# Nanobody substitutions against a Sce7726 family protein

The target is a Sce7726 family protein from Xanthomonadales, possibly a single domain of it.

Target sequence: MRELQIKQALAGHLAKEAEINQVSLIEELRLHGGEVRADLVLVEQMHCFEIKSEADSLARLINQGSRYGWVFDRVTLVMAPCHVARAMELLPPWWGAMVVDSQTGTFRRLREAGLNVRHKATSLASILNREEALEVLRREGLIKGWRSKSLYLIQQHIVQTFELDEIREHIRAALLARAGSVSSLH

Starting nanobody, numbered sequentially like the target: QVQLQESGGGLVQAGGSLRLSCAASGILDNVVATAWYRQTPGKQRERIAIIDVGGQTAYVDSVKGRFTISRDDAKNTMYLQMNSLIPEDTAVYYCNLQKFVGGVLRDFWGRGTQVTVSS

Structure prediction before any mutation:
């Protein structure tokens, strides 16, 4: 109970806080072949929100943290009150932290998320599905000879061709297109 | 598929009140929030009020204290009570609903209703 309700309440909270009336949210974003799923992603900021309800364990938190740090610009733990003391001992300093009041469905921020500097190009590129990866090449005028290649090879080509900051922006743009947020508001 | 239908728009004198309604139908699972937007000619559509699934609200400064968003979950209807109307409130008002579809937050829109505030 509670993880799904917390996620829906968090999505509403993020939608309300948006300054520009534009929020692109993706839930259950698969990373690393599906071994890790990010609970909620605010795409404009590449901000991952990891949710721990009362029923959840913190046992996987450190391992999840490393994998989120390879992809996201910011990570925030959103938790039931029972986890606060333990989580604040375990969290990397750059992670944000929020507490949910399960009676009101409101959130209190305990710590702002810092900007991550630990991105991995291969982890970023692996988010792209085949159509998205080809679109990266097409937009850069580099698609010739690649339309029939495997997804793995296209992703490796992206990693070898672009600088990390360029890859980060391509991934953000692909996820924004996946979310469709630009066309729905303007 | 979600359908939204606004009602309650019209012509009103400055200082007057109107209540807008938005009836929602169709598949209403995974709703995150509902909102009112307005648009004047030559400007981008602006969100003026939002109510999330937990009942928490937010307003833009230009309507705060004058407009109240609310909902009736039993009727799947959202409302905007507009008091102390001024000519600057003249716009097309749109109902908006946000829900997850296929893992992605999607917007659904009504057709809009005209509000005209005469001086």
């Amino acid at each position: 109970m509670r993880e799904l309700q917390i996620k829906q309440a968090l999505a509403g909270h993020l939608a309300k806080e948006a300054e520009i009336n534009q929020v692109s949210l993706i839930e259950e974003l698969r990373l690393h072949g599906g071994e890790v799923r990010a609970d909620l992603v605010l795409v404009e900021q590449m901000h991952c929100f990891e949710i721990k309800s009362e029923a959840d364990s913190l046992a996987r938190l450190i391992n999840q943290g490393s994998r989120y740090g390879w992809v996201f610009d910011r990570v925030t733990l959103v938790m039931a009150p029972c986890h606060v003391a333990r989580a604040m001992e375990l969290l990397p300093p750059w992670w944000g932290a929020m507490v949910v009041d399960s009676q009101t469905g409101t959130f209190r921020r305990l710590r702002e998320a810092g900007l991550n500097v630990r991105h991995k190009a291969t982890s970023l590129a692996s988010i792209l599905n085949r159509e998205e990866a080809l679109e990266v090449l097409r937009r850069e005028g580099l698609i010739k000879g690649w339309r029939s290649k495997s997804l793995y090879l296209i992703q490796q080509h992206i990693v070898q061709t672009f600088e990390l900051d360029e890859i980060r922006e391509h991934i953000r743009a692909a996820l924004l297109a996946r979310a469709g947020s630009v066309s729905s508001l303007h | 598929q979600v359908q939204l239908q606004e009602s309650g728009g019209g012509l009103v004198q400055a200082g007057g009140s109107l209540r807008l309604s938005c009836a929602a139908s169709g598949i209403l699972d995974n709703v995150v929030a509902t909102a009112w937007y307005r648009q004047t000619p030559g400007k981008q559509r602006e969100r003026i009020a939002i109510i999330d699934v937990g009942g928490q609200t937010a307003y833009v400064d230009s309507v705060k204290g004058r407009f109240t968003i609310s909902r009736d979950d039993a009727k799947n209807t959202m409302y905007l009570q507009m008091n102390s109307l001024i000519p600057e409130d003249t716009a097309v008002y749109y109902c908006n609903l946000q829900k997850f579809v296929g893992g992605v937050l999607r917007d659904f829109w009504g057709r809009g209703t005209q509000v005209t505030v005469s001086s």

Every structure and outcome here is a computational prediction, with nothing measured in the laboratory.

## CDR3 along the target strand

Round 1 combines Val104 to Trp, Leu105 to Arg and Arg106 to Gly, and computed binding goes down. Where Val104 meets only target Ala179, Trp also reaches Ile26, Leu175, Arg178 and Val182. Arg105 keeps the leucine's backbone hydrogen bond and packing with target Leu25, and adds a bond to the Val23 backbone. Position 106 makes little contact either way. These contacts do not explain the decline.

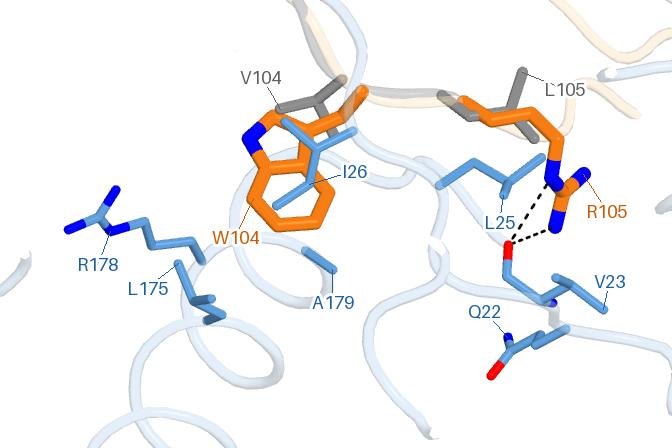
Val104 to Trp and Leu105 to Arg near target Leu25, Ile26 and Ala179, with old side chains gray, new ones orange and target residues blue. Each close-up shows one of several predicted models, with close polar atoms joined by dashes; the description keeps to bonds found in a majority of the models.

In round 2, Leu105 to Gly gives a poorer predicted binder. The backbone bond to target Leu25 survives, but the packing against it disappears. New hydrogen bonds from binder Tyr37 and Gln98 to the target backbone do not compensate, suggesting that the side chain at 105 matters.

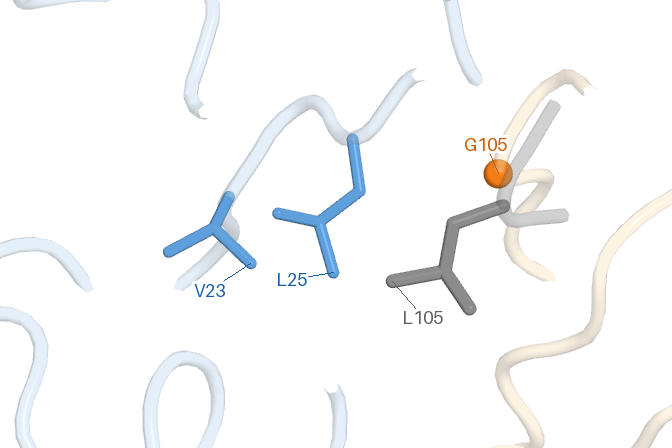
Leu105 to Gly beside target Val23 and Leu25.

## CDR1 and CDR2 on the target helix

With Val32 to Tyr, Gln56 to Asp and Asp107 to Thr in round 3, computed binding falls sharply. The variant cannot be placed reliably on the target. In the parent, Val32 rests on target Ala11, Gln56 lies against Lys16 and Thr106, and Asp107 has no consistent partner. Tyrosine may crowd the helix, but its effect is not isolated.

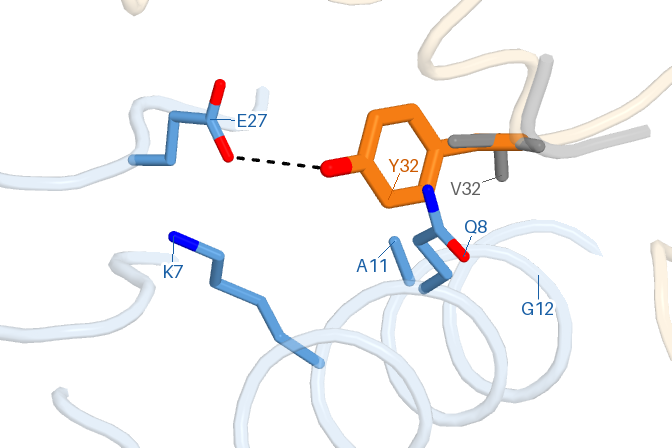
Val32 to Tyr near target Gln8, Ala11 and Gly12.

Round 4 changes Asp52 to Gly, and computed binding drops. The CDR2 aspartate packs against target Gly12 and Lys16 and forms a salt bridge with the lysine, whereas glycine only grazes Gly12. Framework Tyr37 and Arg45 gain bonds to target Asn21. The cost could reflect lost charge, lost packing or both.

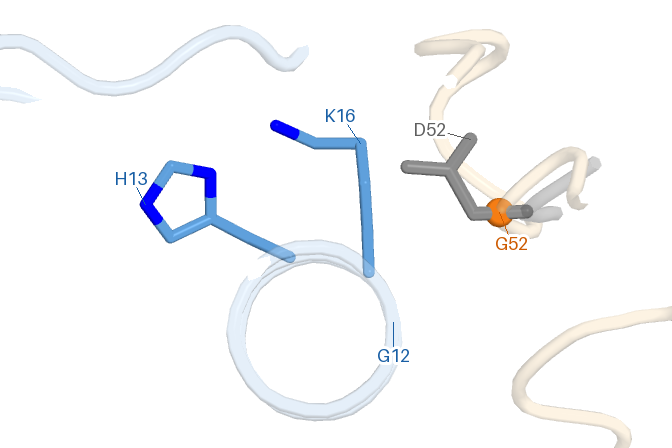
Asp52 to Gly beside target Gly12, His13 and Lys16.

Ile50 to Val, Phe100 to Leu and Leu105 to Pro make round 5 a much poorer predicted binder, with an uncertain binding mode. The parent's Ile50 contacts target Lys16, and its Phe100 spans Ala11, Leu25, Glu27 and Leu40. Both become smaller, while proline lacks the amide hydrogen that position 105 may need to pair with target Leu25. Any of these could contribute.

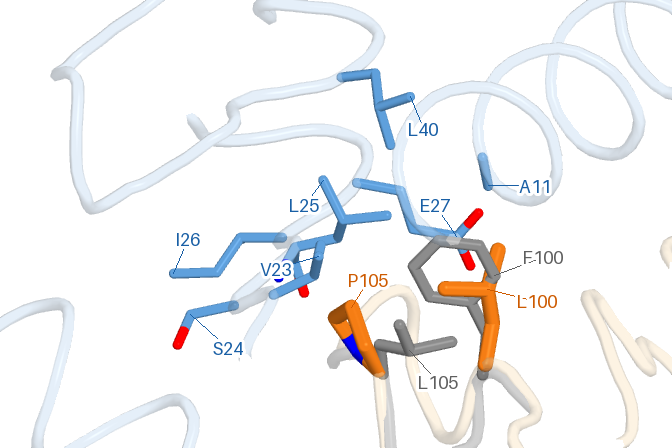
Phe100 to Leu and Leu105 to Pro, laid onto the parent's pose near target Ala11, Leu25, Glu27 and Leu40.

## The CDR3 tip and its flank

Round 6 tests Gly103 to Asn, leaving computed binding about the same. Asparagine preserves the backbone bond with target Glu27 and adds packing and another hydrogen bond there. The shared backbone pairing probably matters more than these additions. The substitution is not kept.

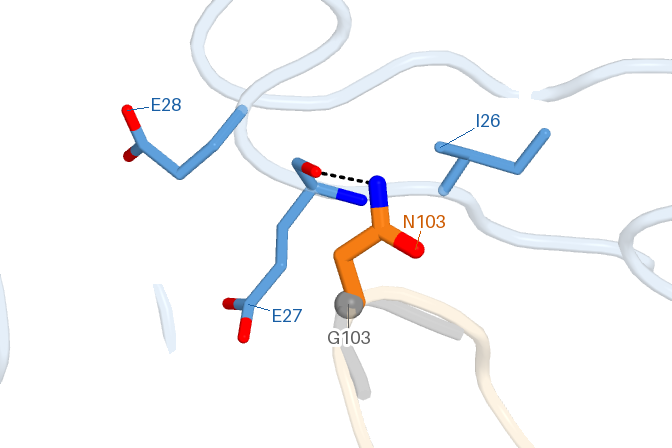
Gly103 to Asn beside target Ile26, Glu27 and Glu28.

Arg106 to Lys, in round 7, yields a comparable predicted binder. Lysine retains the positive charge and leans on target Val182, where arginine has no stable contact. The position seems peripheral, and the starting design remains the parent.

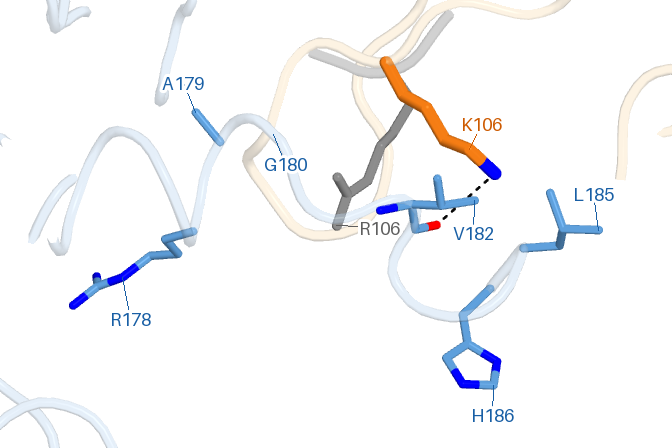
Arg106 to Lys near target Arg178, Ala179 and Val182.

## Around target Lys16 and Gln22

In round 8, Asp52 becomes Thr and computed binding goes up. Threonine keeps the packing against target Gly12 and Lys16 without the salt bridge. Together with the glycine result, this suggests that filling the space matters more than pairing charges, perhaps because a neutral side chain is easier to bury. This variant becomes the parent.

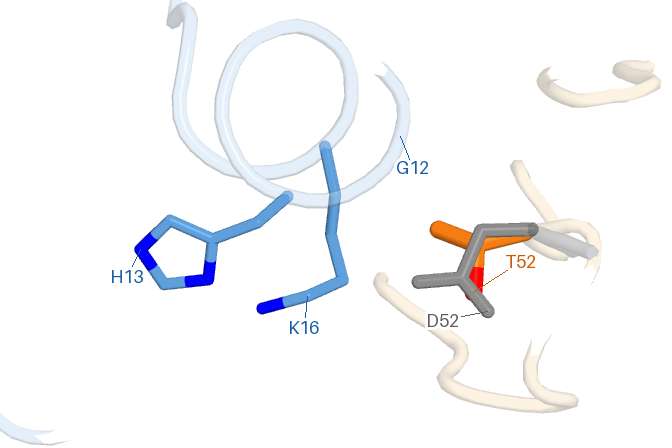
Asp52 to Thr against target Gly12, His13 and Lys16.

Round 9 replaces Asp107 with Gln, and computed binding is essentially unchanged. In the new parent, this CDR3 aspartate packs against and hydrogen-bonds to target Gln22. Glutamine merely brushes Asn21, Gln22 and Ser183, so the bond appears dispensable. The parent stands.

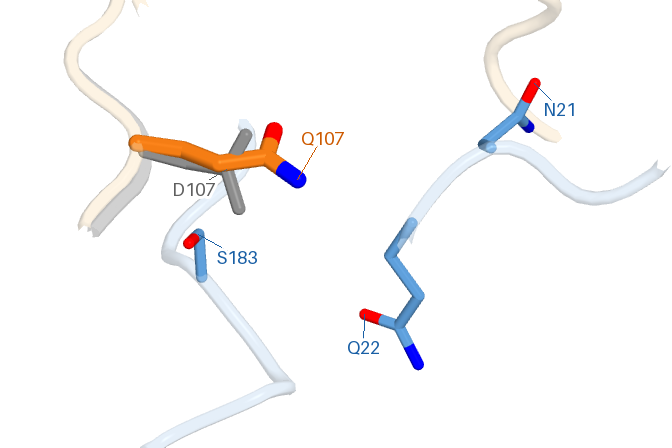
Asp107 to Gln near target Asn21, Gln22 and Ser183.

## Around target Ala11 and the neighboring strand

Round 10 brings together Phe100 to Tyr, Gly103 to Arg and Arg106 to Tyr, producing a far poorer predicted binder. No dependable complex emerges. Tyr100 would bring a hydroxyl into the largely nonpolar site that phenylalanine occupies, and Arg103 might disturb the backbone pairing with target Glu27. Neither effect can be separated from the change at 106.

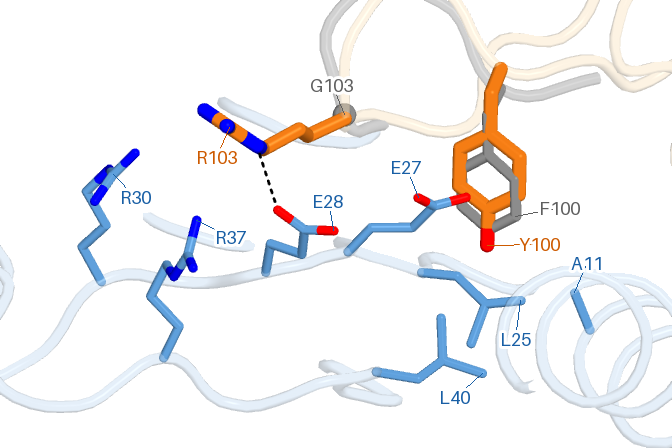
Phe100 to Tyr and Gly103 to Arg near target Ala11, Leu25, Glu27 and Leu40.

Val32 to Asp is the sole substitution in round 11, and computed binding goes down steeply. The nanobody's placement becomes uncertain. Valine offers a nonpolar surface to target Ala11, whose methyl group cannot compensate for burying a carboxylate. This CDR1 position therefore appears to need hydrophobic character.

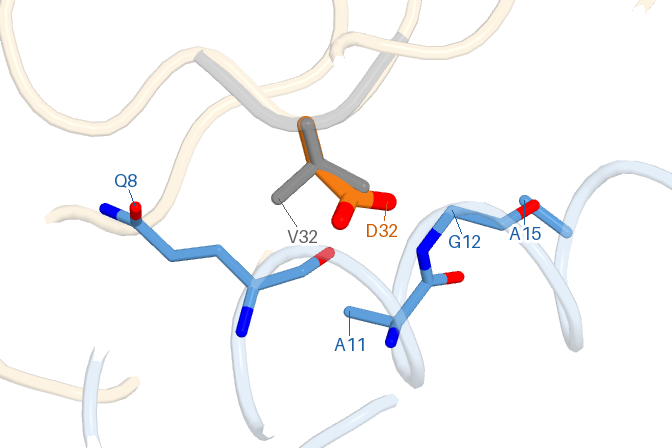
Val32 to Asp, laid onto the parent's pose near target Gln8, Ala11 and Gly12.

Round 12 introduces Val32 to Ile, Val104 to Ile and Asp107 to Ala, giving a better predicted binder. Ile32 extends its contact from target Ala11 to Gly12, and Ile104 covers Arg178 as well as Ala179. Ala107 gives up the hydrogen bond to target Gln22 and scarcely reaches it. Modestly fuller packing is a plausible cause, though no single substitution can be credited. All three pass into the new parent.

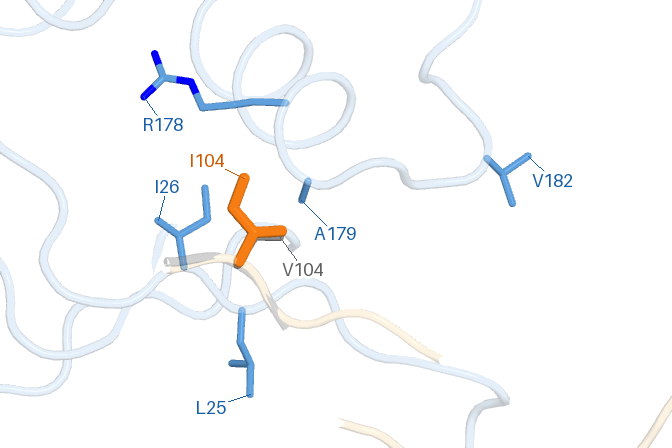
Val104 to Ile near target Ile26, Arg178 and Ala179.

For round 13, Ile32 to Phe, Asn96 to Tyr and Leu105 to Met, computed binding is much lower. The model settles on no trustworthy arrangement. In the parent, Ile32 lies on target Ala11 and Gly12, Asn96 only skims Gln22, and Leu105 pairs with Leu25. As in round 3, a ring at 32 may be too bulky, but again it is never tested alone.

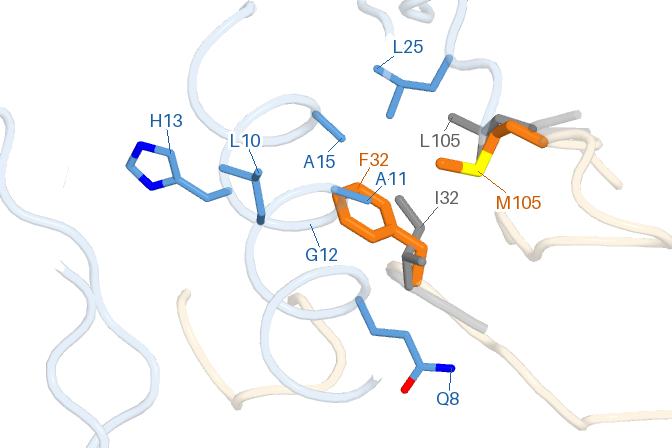
Ile32 to Phe and Leu105 to Met, laid onto the parent's pose near target Ala11, Gly12 and Leu25.

## CDR2 and CDR3 across helix and strand

Round 14 makes Ile50 to Pro, Val53 to Tyr and Gly103 to Leu, and the result is a much poorer predicted binder. Its position on the target is unresolved. Proline may distort the segment where Ile50 meets target Ala15 and Lys16. Tyr53 adds bulk where valine lightly touches target Gln8 and Ala9, and Leu103 may suit the turn beside Glu27 less well than Gly or Asn. Their separate effects are unknown.

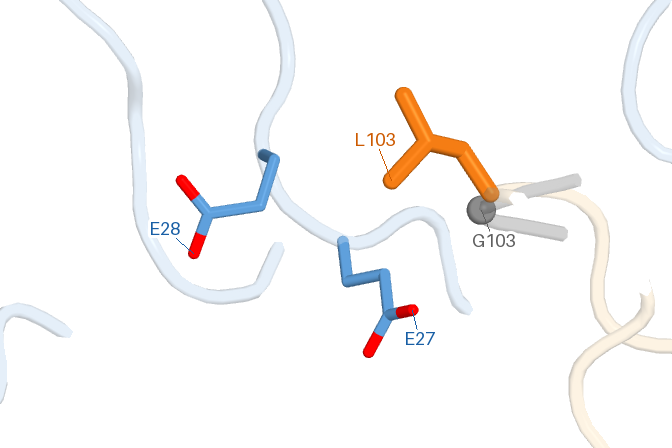
Gly103 to Leu, laid onto the parent's pose beside target Glu27 and Glu28.

In round 15, Leu105 to Phe leaves computed binding roughly level. The ring keeps both interactions with target Leu25 and also reaches Ala15 and Val23. Binder Ile32 trades target Gly12 for Gln8, Ile104 gains Ile26, and Tyr37 loses its bond to Asn21. The site apparently accepts a larger hydrophobic group without net benefit, so leucine stays.

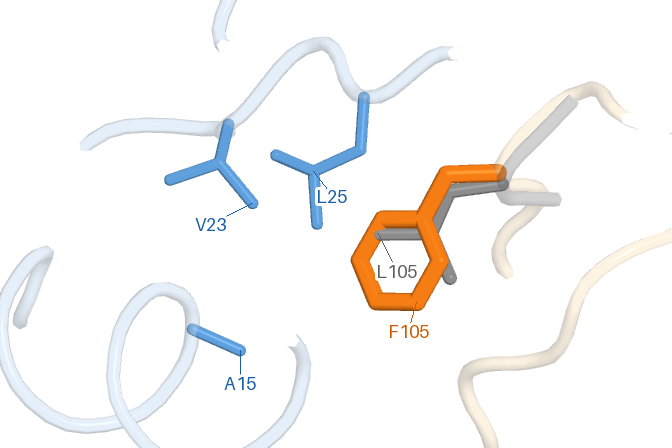
Leu105 to Phe against target Ala15, Val23 and Leu25.

## The interface as a whole

The best design comes from round 12 and carries Val32 to Ile, Asp52 to Thr, Val104 to Ile and Asp107 to Ala. It is a far better predicted binder than the start, with a confidently modelled interface.

Its sequence: QVQLQESGGGLVQAGGSLRLSCAASGILDNVIATAWYRQTPGKQRERIAIITVGGQTAYVDSVKGRFTISRDDAKNTMYLQMNSLIPEDTAVYYCNLQKFVGGILRAFWGRGTQVTVSS

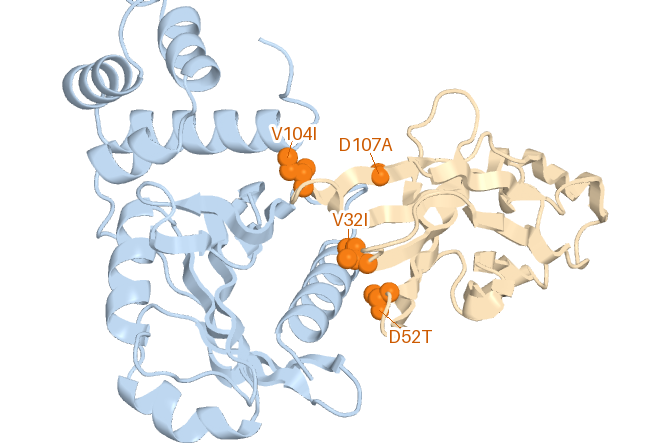
The final complex, with the target pale blue, the binder pale orange and side chains that differ from the start as orange spheres.

On the target helix from Gln8 to Lys16, the predictions favor close packing by modest side chains: Val or Ile at binder position 32, and Thr over Asp or Gly at 52. Binder Ile50, Gln56 and Ala58 also surround target Lys16. Framework Arg47 bonds to the helix backbone, while Tyr37 and Arg45 hold target Asn21.

On the target strand, they favor backbone pairing from binder positions 103 and 105 to Glu27 and Leu25, with Gly or Asn at 103 and Leu or Phe at 105. Binder Phe100 bridges helix and strand, and Ile104 rests on target Arg178 and Ala179. Binder positions 106 and 107 tolerate some variation.

The clearest things to avoid are a negative charge at 32 and loss of the side chain at 52 or 105. Rings at 32, prolines at 50 or 105 and replacements for Phe100 are also suspect, though only from combined substitutions. Extra contacts alone do not reliably raise computed binding.